Engineer: The target is a DUF3572 domain-containing protein from Devosia sp.

Target sequence: MQEKPFSSPDNAHQLHQGKILSEAGLGFLLNDPEELLRFMDISGYNPDSLRQALTSPELELAILSYFANNEPALLAMCANSGIKPSRFMSFVQNQGAGI

Starting minibinder: NEEEEEEDDEEEEKEIDAILKFALDVLLDIIEVAEKEDGEPNEEMEERLEKYRKIMKTLIKKASKKTNPRYKRYLKILKNLYPEVEELLERIRQ

Computed backbone of the complex, before any changes:
Amino acid sequence: MQEKPFSSPDNAHQLHQGKILSEAGLGFLLNDPEELLRFMDISGYNPDSLRQALTSPELELAILSYFANNEPALLAMCANSGIKPSRFMSFVQNQGAGI
Amino acid sequence: NEEEEEEDDEEEEKEIDAILKFALDVLLDIIEVAEKEDGEPNEEMEERLEKYRKIMKTLIKKASKKTNPRYKRYLKILKNLYPEVEELLERIRQ
Repeated sequence: MQEKPFSSPDNAHQLHQGKILSEAGLGFLLNDPEELLRFMDISGYNPDSLRQALTSPELELAILSYFANNEPALLAMCANSGIKPSRFMSFVQNQGAGI
Repeated sequence: NEEEEEEDDEEEEKEIDAILKFALDVLLDIIEVAEKEDGEPNEEMEERLEKYRKIMKTLIKKASKKTNPRYKRYLKILKNLYPEVEELLERIRQ
């Protein structure tokens, strides 16, 4: 019987959760031009680099970090997406991206 | 509920990804116009915004027939962007 490659189920679960949370964040930004502008200013993305980074893991982390550091935006995004803010913050802190 | 087929989900996911990329392009161009960049010709942006308006109208109609929650998310984004595109076109055409 072949052994499967050494991998952690926690890694696969966390990658999936990261995609779900960052997609909710991105959807919020796309629905709010002022918030998107603020995100780009803080993160250093400009229109061209943002287009190139779309769906990348780097952008996912930047989005997660943005909301983790901006509580009013986080609360609004979570309310709009049906996500508990405490679950969002727990995920981000486990990834080491929290402040 | 009716059964959900994996084949429909994969096709819908590709369409949703395309709509996401399109919505980003629209939003970024709206932001560019609102920032009033120095010396940029409005005629080129007007043509692009007019194309966006026509495509958005078609996508909103198509997406409204879908039940997938991701379609509903991007439908809402497009419905919010559509009047902003119309407003900017009116400003440019003065």

Analyst: All structures and binding outcomes here are computed, not measured.

Engineer: What do L24F, L27I and I77M do to the binder? Its Leu24 touches target Leu30, Leu50, Arg51 and Leu54; its Leu27 meets target Leu30, Pro33 and Leu36; and its Ile77 rests on target Gly27 and Leu30.

Analyst: Together they are predicted to be strongly deleterious, and the model cannot place the binder reliably. All remain hydrophobic, so shape may be the problem, but no single mutation can be blamed.

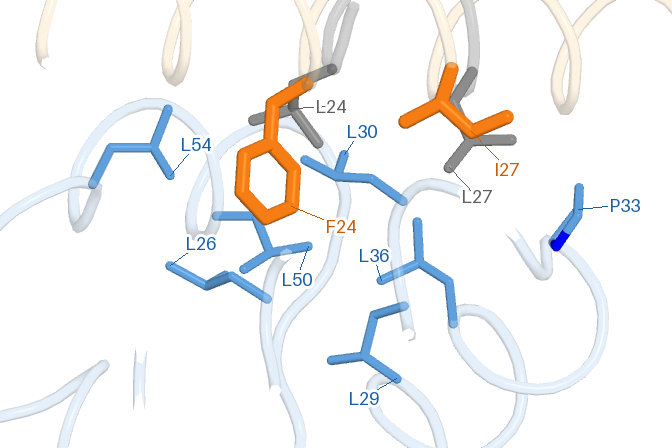
L24F and L27I near target Leu30, Leu36 and Leu50, with old side chains gray, new ones orange and target residues blue. The close-ups each come from a single predicted structure, whose polar contacts are dashed; the text follows the consensus of the predictions, so the two can differ.

Engineer: What about I31V, R70N and R73H? Binder Ile31 contacts target Pro33 and Leu37, binder Arg70 forms a salt bridge with target Glu23, and binder Arg73 grazes target Glu23 and Ala24.

Analyst: This design ranks far lower, with no dependable docking. Removing both arginines near an acidic residue could hurt, as could shortening binder residue 31.

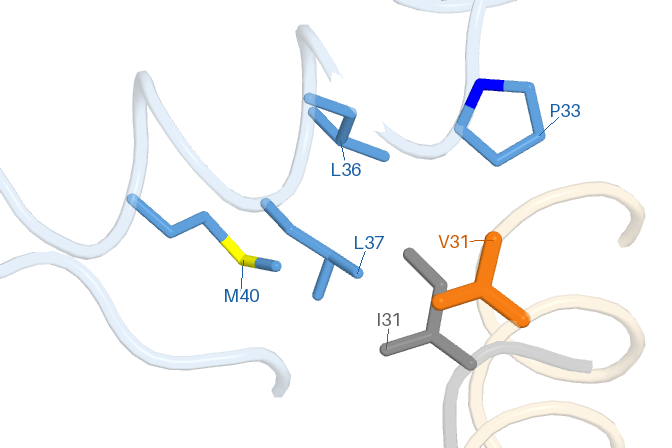
I31V beside target Pro33, Leu36, Leu37 and Met40.

Engineer: And L27S with I31M, replacing the first-helix binder residues that cover target Leu30, Pro33, Leu36 and Leu37?

Analyst: The modelled interaction gets stronger, and this becomes the parent sequence. Binder Ser27 touches target Leu30 and hydrogen-bonds to its backbone. Binder Met31 spreads across target Pro33, Leu36, Leu37 and Met40. A small polar residue and a flexible hydrophobic one may complement each other here.

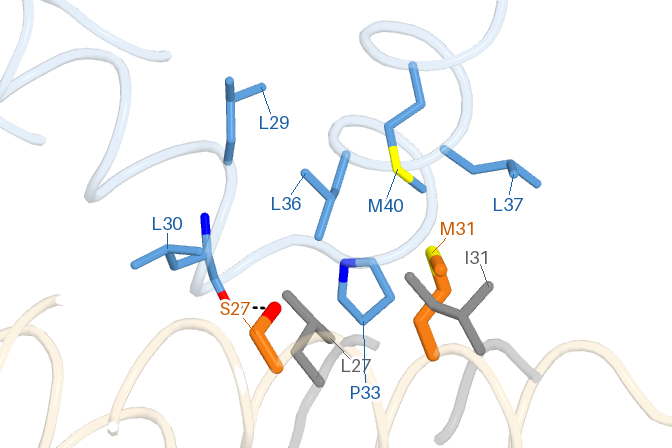
L27S and I31M with target Leu30, Pro33, Leu36, Leu37 and Met40.

Engineer: Take L24M, S27Y and R70D. These change the binder's leucine among the target leucines, its backbone-bonding serine, and its arginine paired with target Glu23.

Analyst: The model makes it much less likely to bind and finds no convincing arrangement. Tyrosine may crowd the interface and aspartate may repel target Glu23, though their effects cannot be separated from the methionine's.

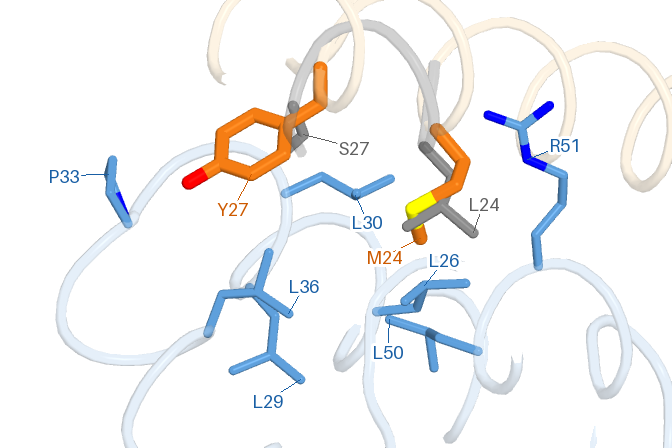
L24M and S27Y near target Leu30, Pro33, Leu36 and Leu50.

Engineer: How does L20I fare? Binder Leu20 lies against target Leu26 and Leu54.

Analyst: It is predicted to be neutral, so the parent sequence stays. Binder Ile20 keeps only target Leu54, and binder Tyr74 loses its hydrogen bond to target Glu23. This position apparently tolerates some change in hydrophobic shape.

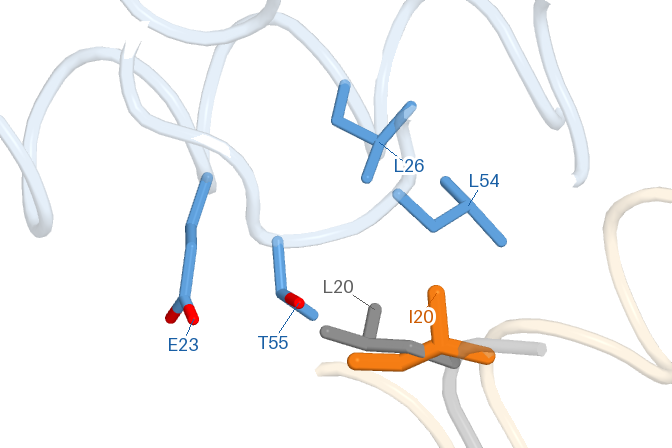
L20I near target Leu26 and Leu54.

Engineer: Consider E13I, S27D and M31L. Binder Glu13 pairs with target Lys19, binder Ser27 bonds to target Leu30, and binder Met31 reaches target Met40.

Analyst: The design ranks lower. All those interactions disappear, although binder Asp27 still touches target Leu30, and binder Lys76 loses a hydrogen bond to the backbone of target Asn80. Any of these losses could contribute, as could placing a charge against leucine.

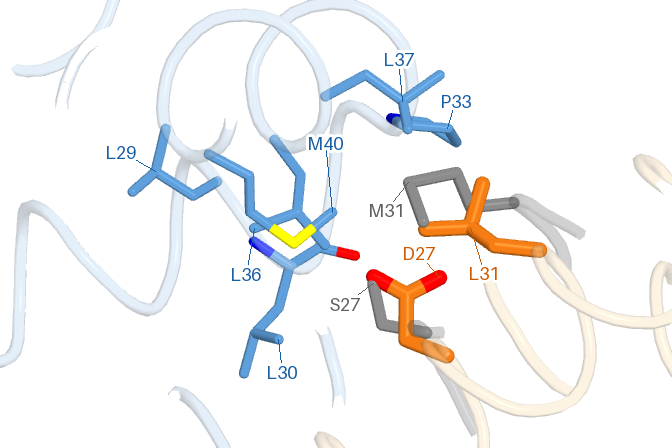
S27D and M31L near target Leu30, Pro33, Leu37 and Met40.

Engineer: What happens with L24D, D25P and S27A? Binder Leu24 sits among target leucines, binder Asp25 forms a salt bridge with target Arg51, and binder Ser27 supplies its backbone hydrogen bond.

Analyst: Predicted binding weakens sharply, and the binder's placement becomes uncertain. Plausible causes include a charge in a greasy patch, a proline disrupting the helix, and the missing hydroxyl.

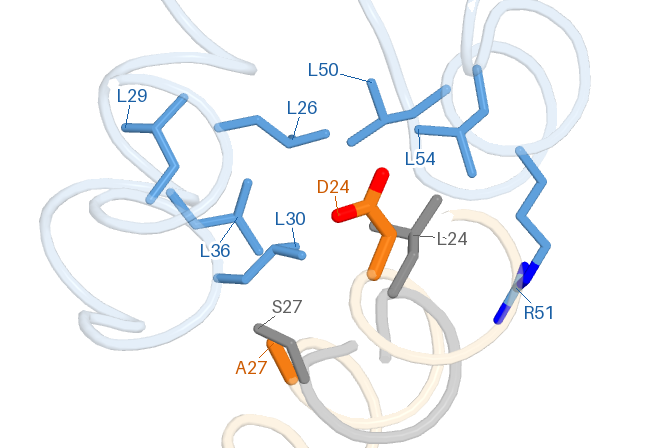
L24D and S27A laid onto the parent sequence's pose, near target Leu30, Leu50 and Arg51.

Engineer: And A23Y? Binder Ala23 only brushes target Leu30.

Analyst: That is predicted to be deleterious. Binder Tyr23 does lean on target Leu30, but binder Ile77 loses that contact, and binder Leu28 leaves target Met40 and Arg51. The ring probably displaces its neighbors.

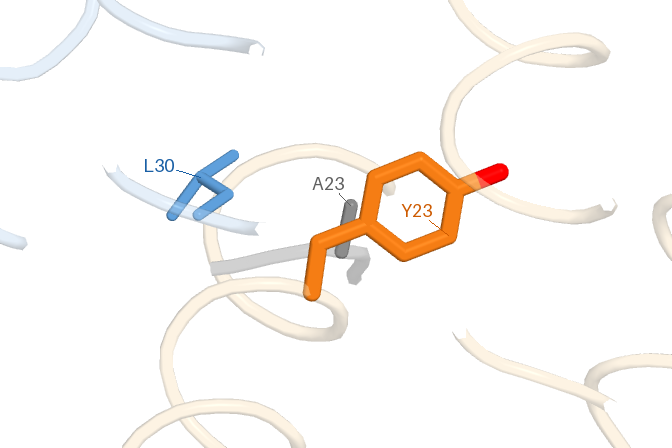
A23Y beside target Leu30.

Engineer: What of E2D, I77V and E84Q? Binder Glu2 has no lasting target contact. Binder Ile77 touches target Gly27 and Leu30, with a backbone hydrogen bond to target Asn31, while binder Glu84 skims target Asn31 and Pro33.

Analyst: This design ranks higher and becomes the parent sequence. Binder Val77 fits against target Gly27, Leu30 and Asn31, binder Gln84 hydrogen-bonds to the backbone of target Asn31, and binder Asp2 stays clear. Binder Ile30 gains target Pro33, while binder Met31 loses target Leu36 and binder Tyr74 loses its hydrogen bond. The smaller valine or the amide's ability to donate a hydrogen bond may help, but neither is isolated.

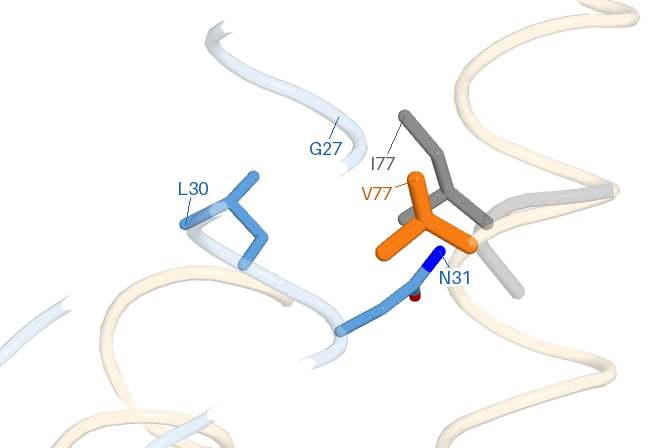
I77V against target Gly27, Leu30 and Asn31.

Engineer: How about L24H alone, where the binder's leucine meets target Leu30, Leu50, Arg51 and Leu54?

Analyst: The modelled interaction gets much weaker, with no trustworthy binding position. A polar ring probably suits this hydrophobic patch poorly. Phenylalanine and methionine also appear in much lower-ranked designs, though alongside other mutations, so leucine's shape may matter too.

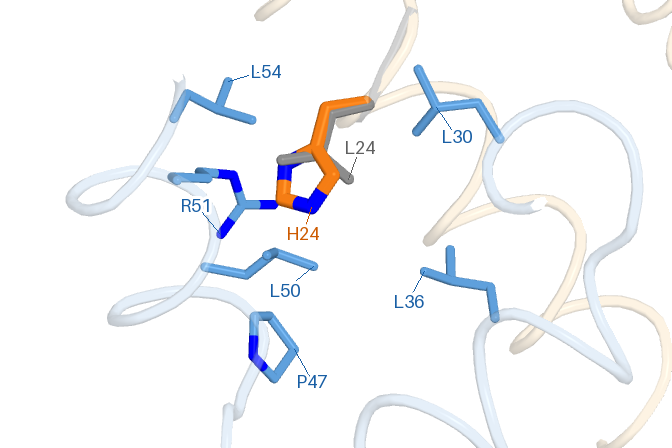
L24H laid onto the parent sequence's pose, near target Leu30, Leu50, Arg51 and Leu54.

Engineer: And M31F? Binder Met31 currently touches target Pro33, Leu37 and Met40.

Analyst: By the model, it is less likely to bind. Binder Phe31 keeps target Pro33 and Leu37 but misses Met40, as leucine does. A rigid ring may follow this surface less well than a flexible chain.

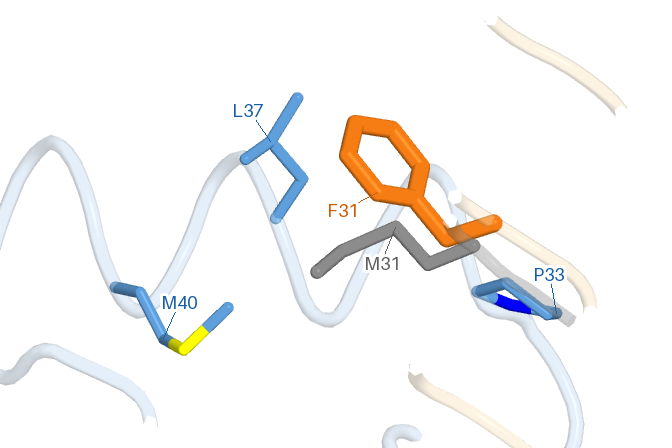
M31F beside target Pro33, Leu37 and Met40.

Engineer: What does R73H do by itself? Binder Arg73, in the third helix, now rests on target Glu23 and Ala24.

Analyst: It is predicted to be strongly beneficial and joins the parent sequence. Binder His73 touches target Glu23 and hydrogen-bonds to its backbone. Binder Tyr74 regains its bond to that glutamate and binder Arg70 reaches target Lys19, though binder Val77 loses target Asn31. The compact ring may seat the helix better. The earlier low-ranking design containing R73H therefore probably reflects its companion mutations or its different background.

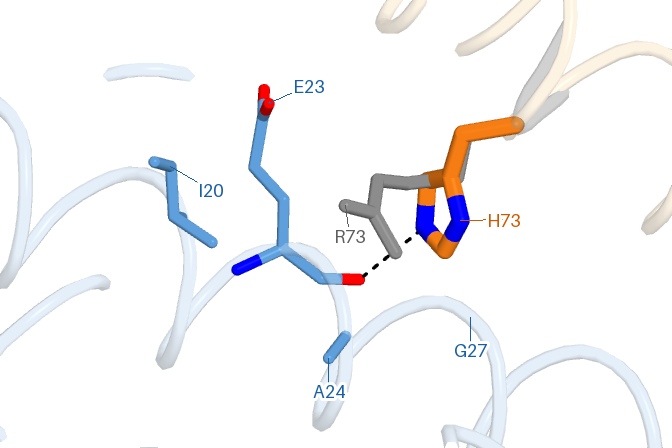
R73H near target Ile20, Glu23, Ala24 and Gly27.

Engineer: Take E15D, D29N and Y74F. Binder Glu15 and Asp29 have no persistent target contacts, while binder Tyr74 touches and hydrogen-bonds to target Glu23.

Analyst: The modelled interaction gets weaker. Binder Phe74 still touches the glutamate but lacks the bonding hydroxyl, and the other new residues remain off the interface. The hydroxyl is a suspect, though earlier designs lose that bond without ranking lower.

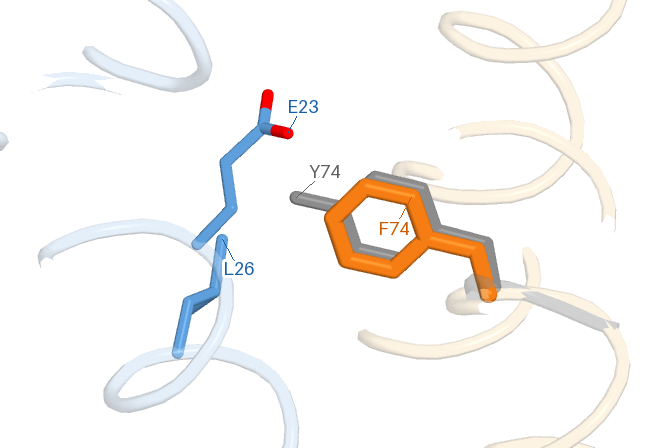
Y74F near target Glu23 and Leu26.

Engineer: What about S27L, restoring the starting leucine where binder Ser27 bonds to the backbone of target Leu30?

Analyst: It ranks far lower. Binder Leu27 touches target Leu30 and Leu36 but cannot make the serine's hydrogen bond. Despite gains elsewhere, binder Leu28 loses target Met40, binder Ile30 loses target Pro33, and binder Arg70 stops resting on target Lys19. Extra bulk seems to shift the helix, and this single mutation supports a real role for serine.

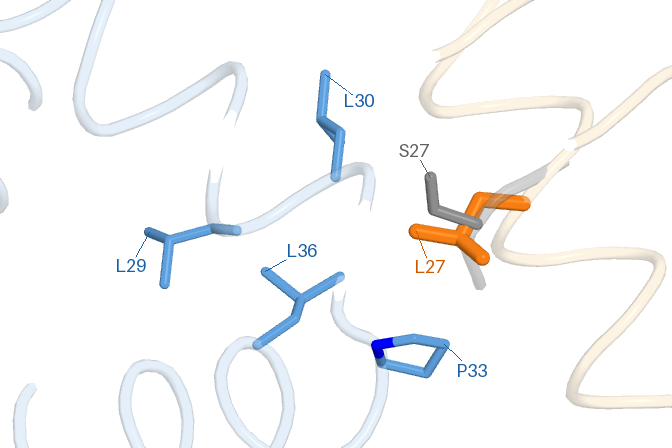
S27L near target Leu29, Leu30, Pro33 and Leu36.

Engineer: Suppose S27L replaces that hydrogen-bonding serine together with D38G. Binder Asp38 lies in a loop without steady target contact.

Analyst: The pair is predicted to be strongly deleterious. Binder Gly38 stays off the target, and the same contacts disappear as with S27L alone. Binder Asp17 gains a salt bridge with target Lys19 but also nears the like-charged target Glu23. The leucine is probably sufficient explanation.

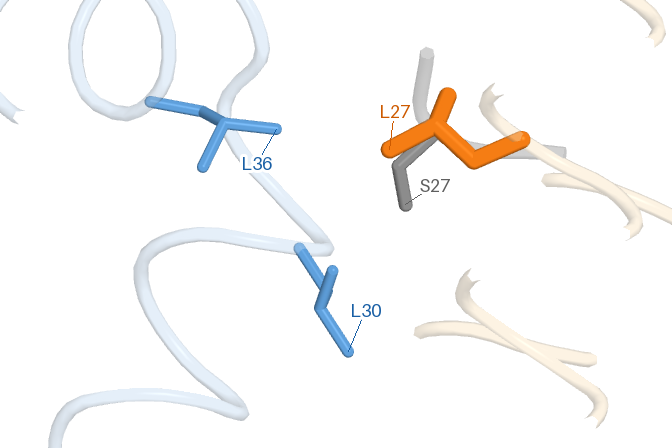
S27L beside target Leu30 and Leu36.

Engineer: And Y71A? Binder Tyr71 is in the third helix and makes no stable target contact.

Analyst: The ranking is essentially unchanged, and the parent sequence keeps its tyrosine. Alanine makes no contact either, suggesting that this side chain contributes little to the interface.

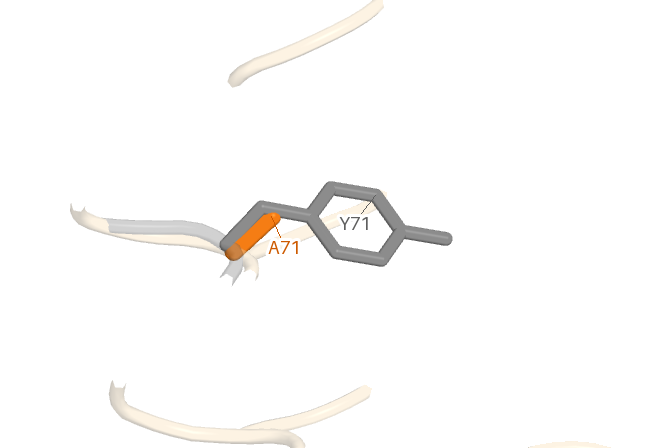
Y71A, with no target residue close enough to be drawn.

Engineer: How does V77H fare? Binder Val77 sits against target Gly27 and Leu30.

Analyst: The model finds it much less likely to bind. Binder His77 hydrogen-bonds to target Asn31 and the backbone of target Gly27, but leaves target Leu30. Binder Gln84 loses its hydrogen bond, and binder Ile30 loses target Pro33. The new polar bonds apparently cannot make up for a close hydrophobic fit.

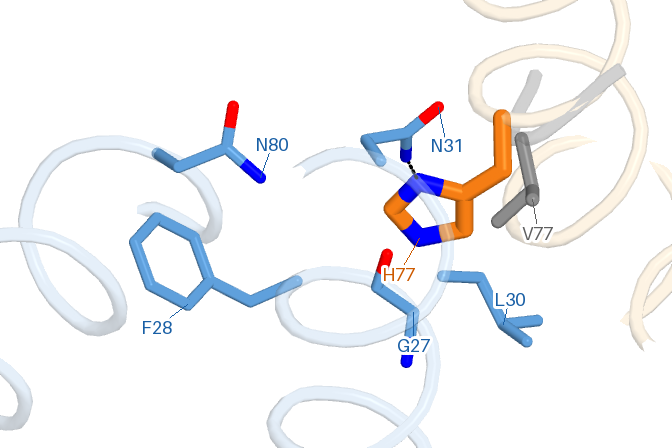
V77H near target Gly27, Leu30 and Asn31.

Engineer: What about S27L, Y74F and I92L? Binder Ser27 and Tyr74 hydrogen-bond to target Leu30 and Glu23 respectively, while binder Ile92 has no regular contact.

Analyst: The modelled interaction gets far weaker. Binder Leu27 again meets target Leu30 and Leu36, binder Phe74 and Leu92 make no lasting contact, and binder His73 loses its backbone bond. S27L alone causes a large drop, so the others' share is unclear.

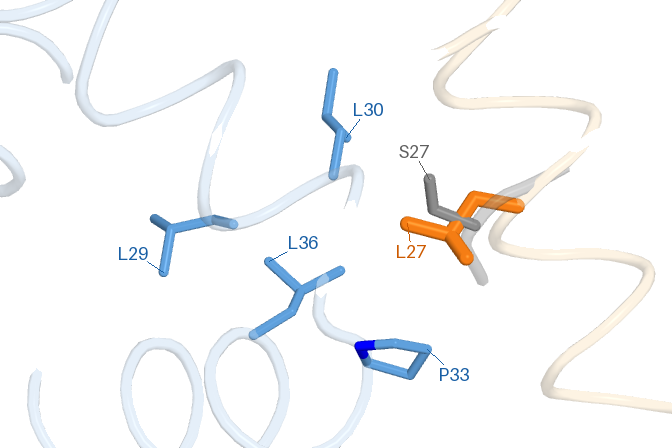
S27L near target Leu29, Leu30, Pro33 and Leu36.

Engineer: Which design is best overall?

Analyst: The one carrying E2D, L27S, I31M, R73H, I77V and E84Q. It ranks far above the start, with a confidently predicted interface.

Its sequence is: NDEEEEEDDEEEEKEIDAILKFALDVSLDIMEVAEKEDGEPNEEMEERLEKYRKIMKTLIKKASKKTNPRYKHYLKVLKNLYPQVEELLERIRQ

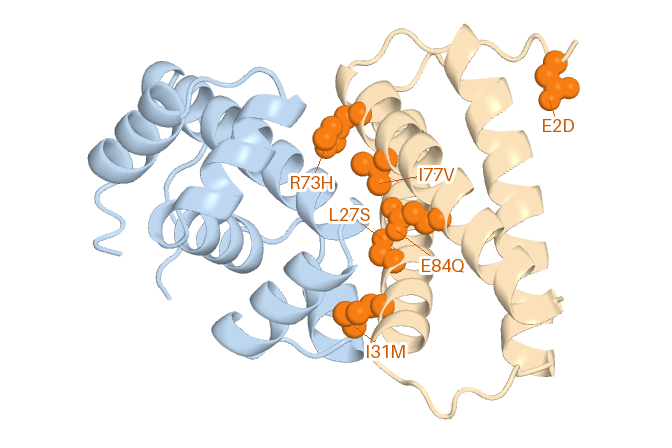
The whole final complex, with the target pale blue, the binder pale orange and side chains that differ from the start as orange spheres.

Engineer: What does this target want from a binder?

Analyst: On the binder's first helix, the predictions favor Leu24 against target Leu30, Leu50 and Leu54, a small Ser27 bonding to the backbone of target Leu30, and a flexible Met31 spanning target Pro33, Leu36, Leu37 and Met40. Binder position 20 accepts leucine or isoleucine. Binder Leu28 on target Met40 and Pro47, and binder Asp25 paired with target Arg51, complete that face, though neither is tested alone.

On the third helix, they favor binder His73 bonding to the backbone of target Glu23, and a compact hydrophobic residue such as Val77 over target Gly27 and Leu30. Evidence is less direct for binder Arg70 and Tyr74 around target Glu23, and binder Gln84 at target Asn31.

They disfavor bulk at binder positions 23 and 27, phenylalanine at 31, and histidine at 24 or 77. An added contact or hydrogen bond tends to rank lower when it costs the surrounding fit.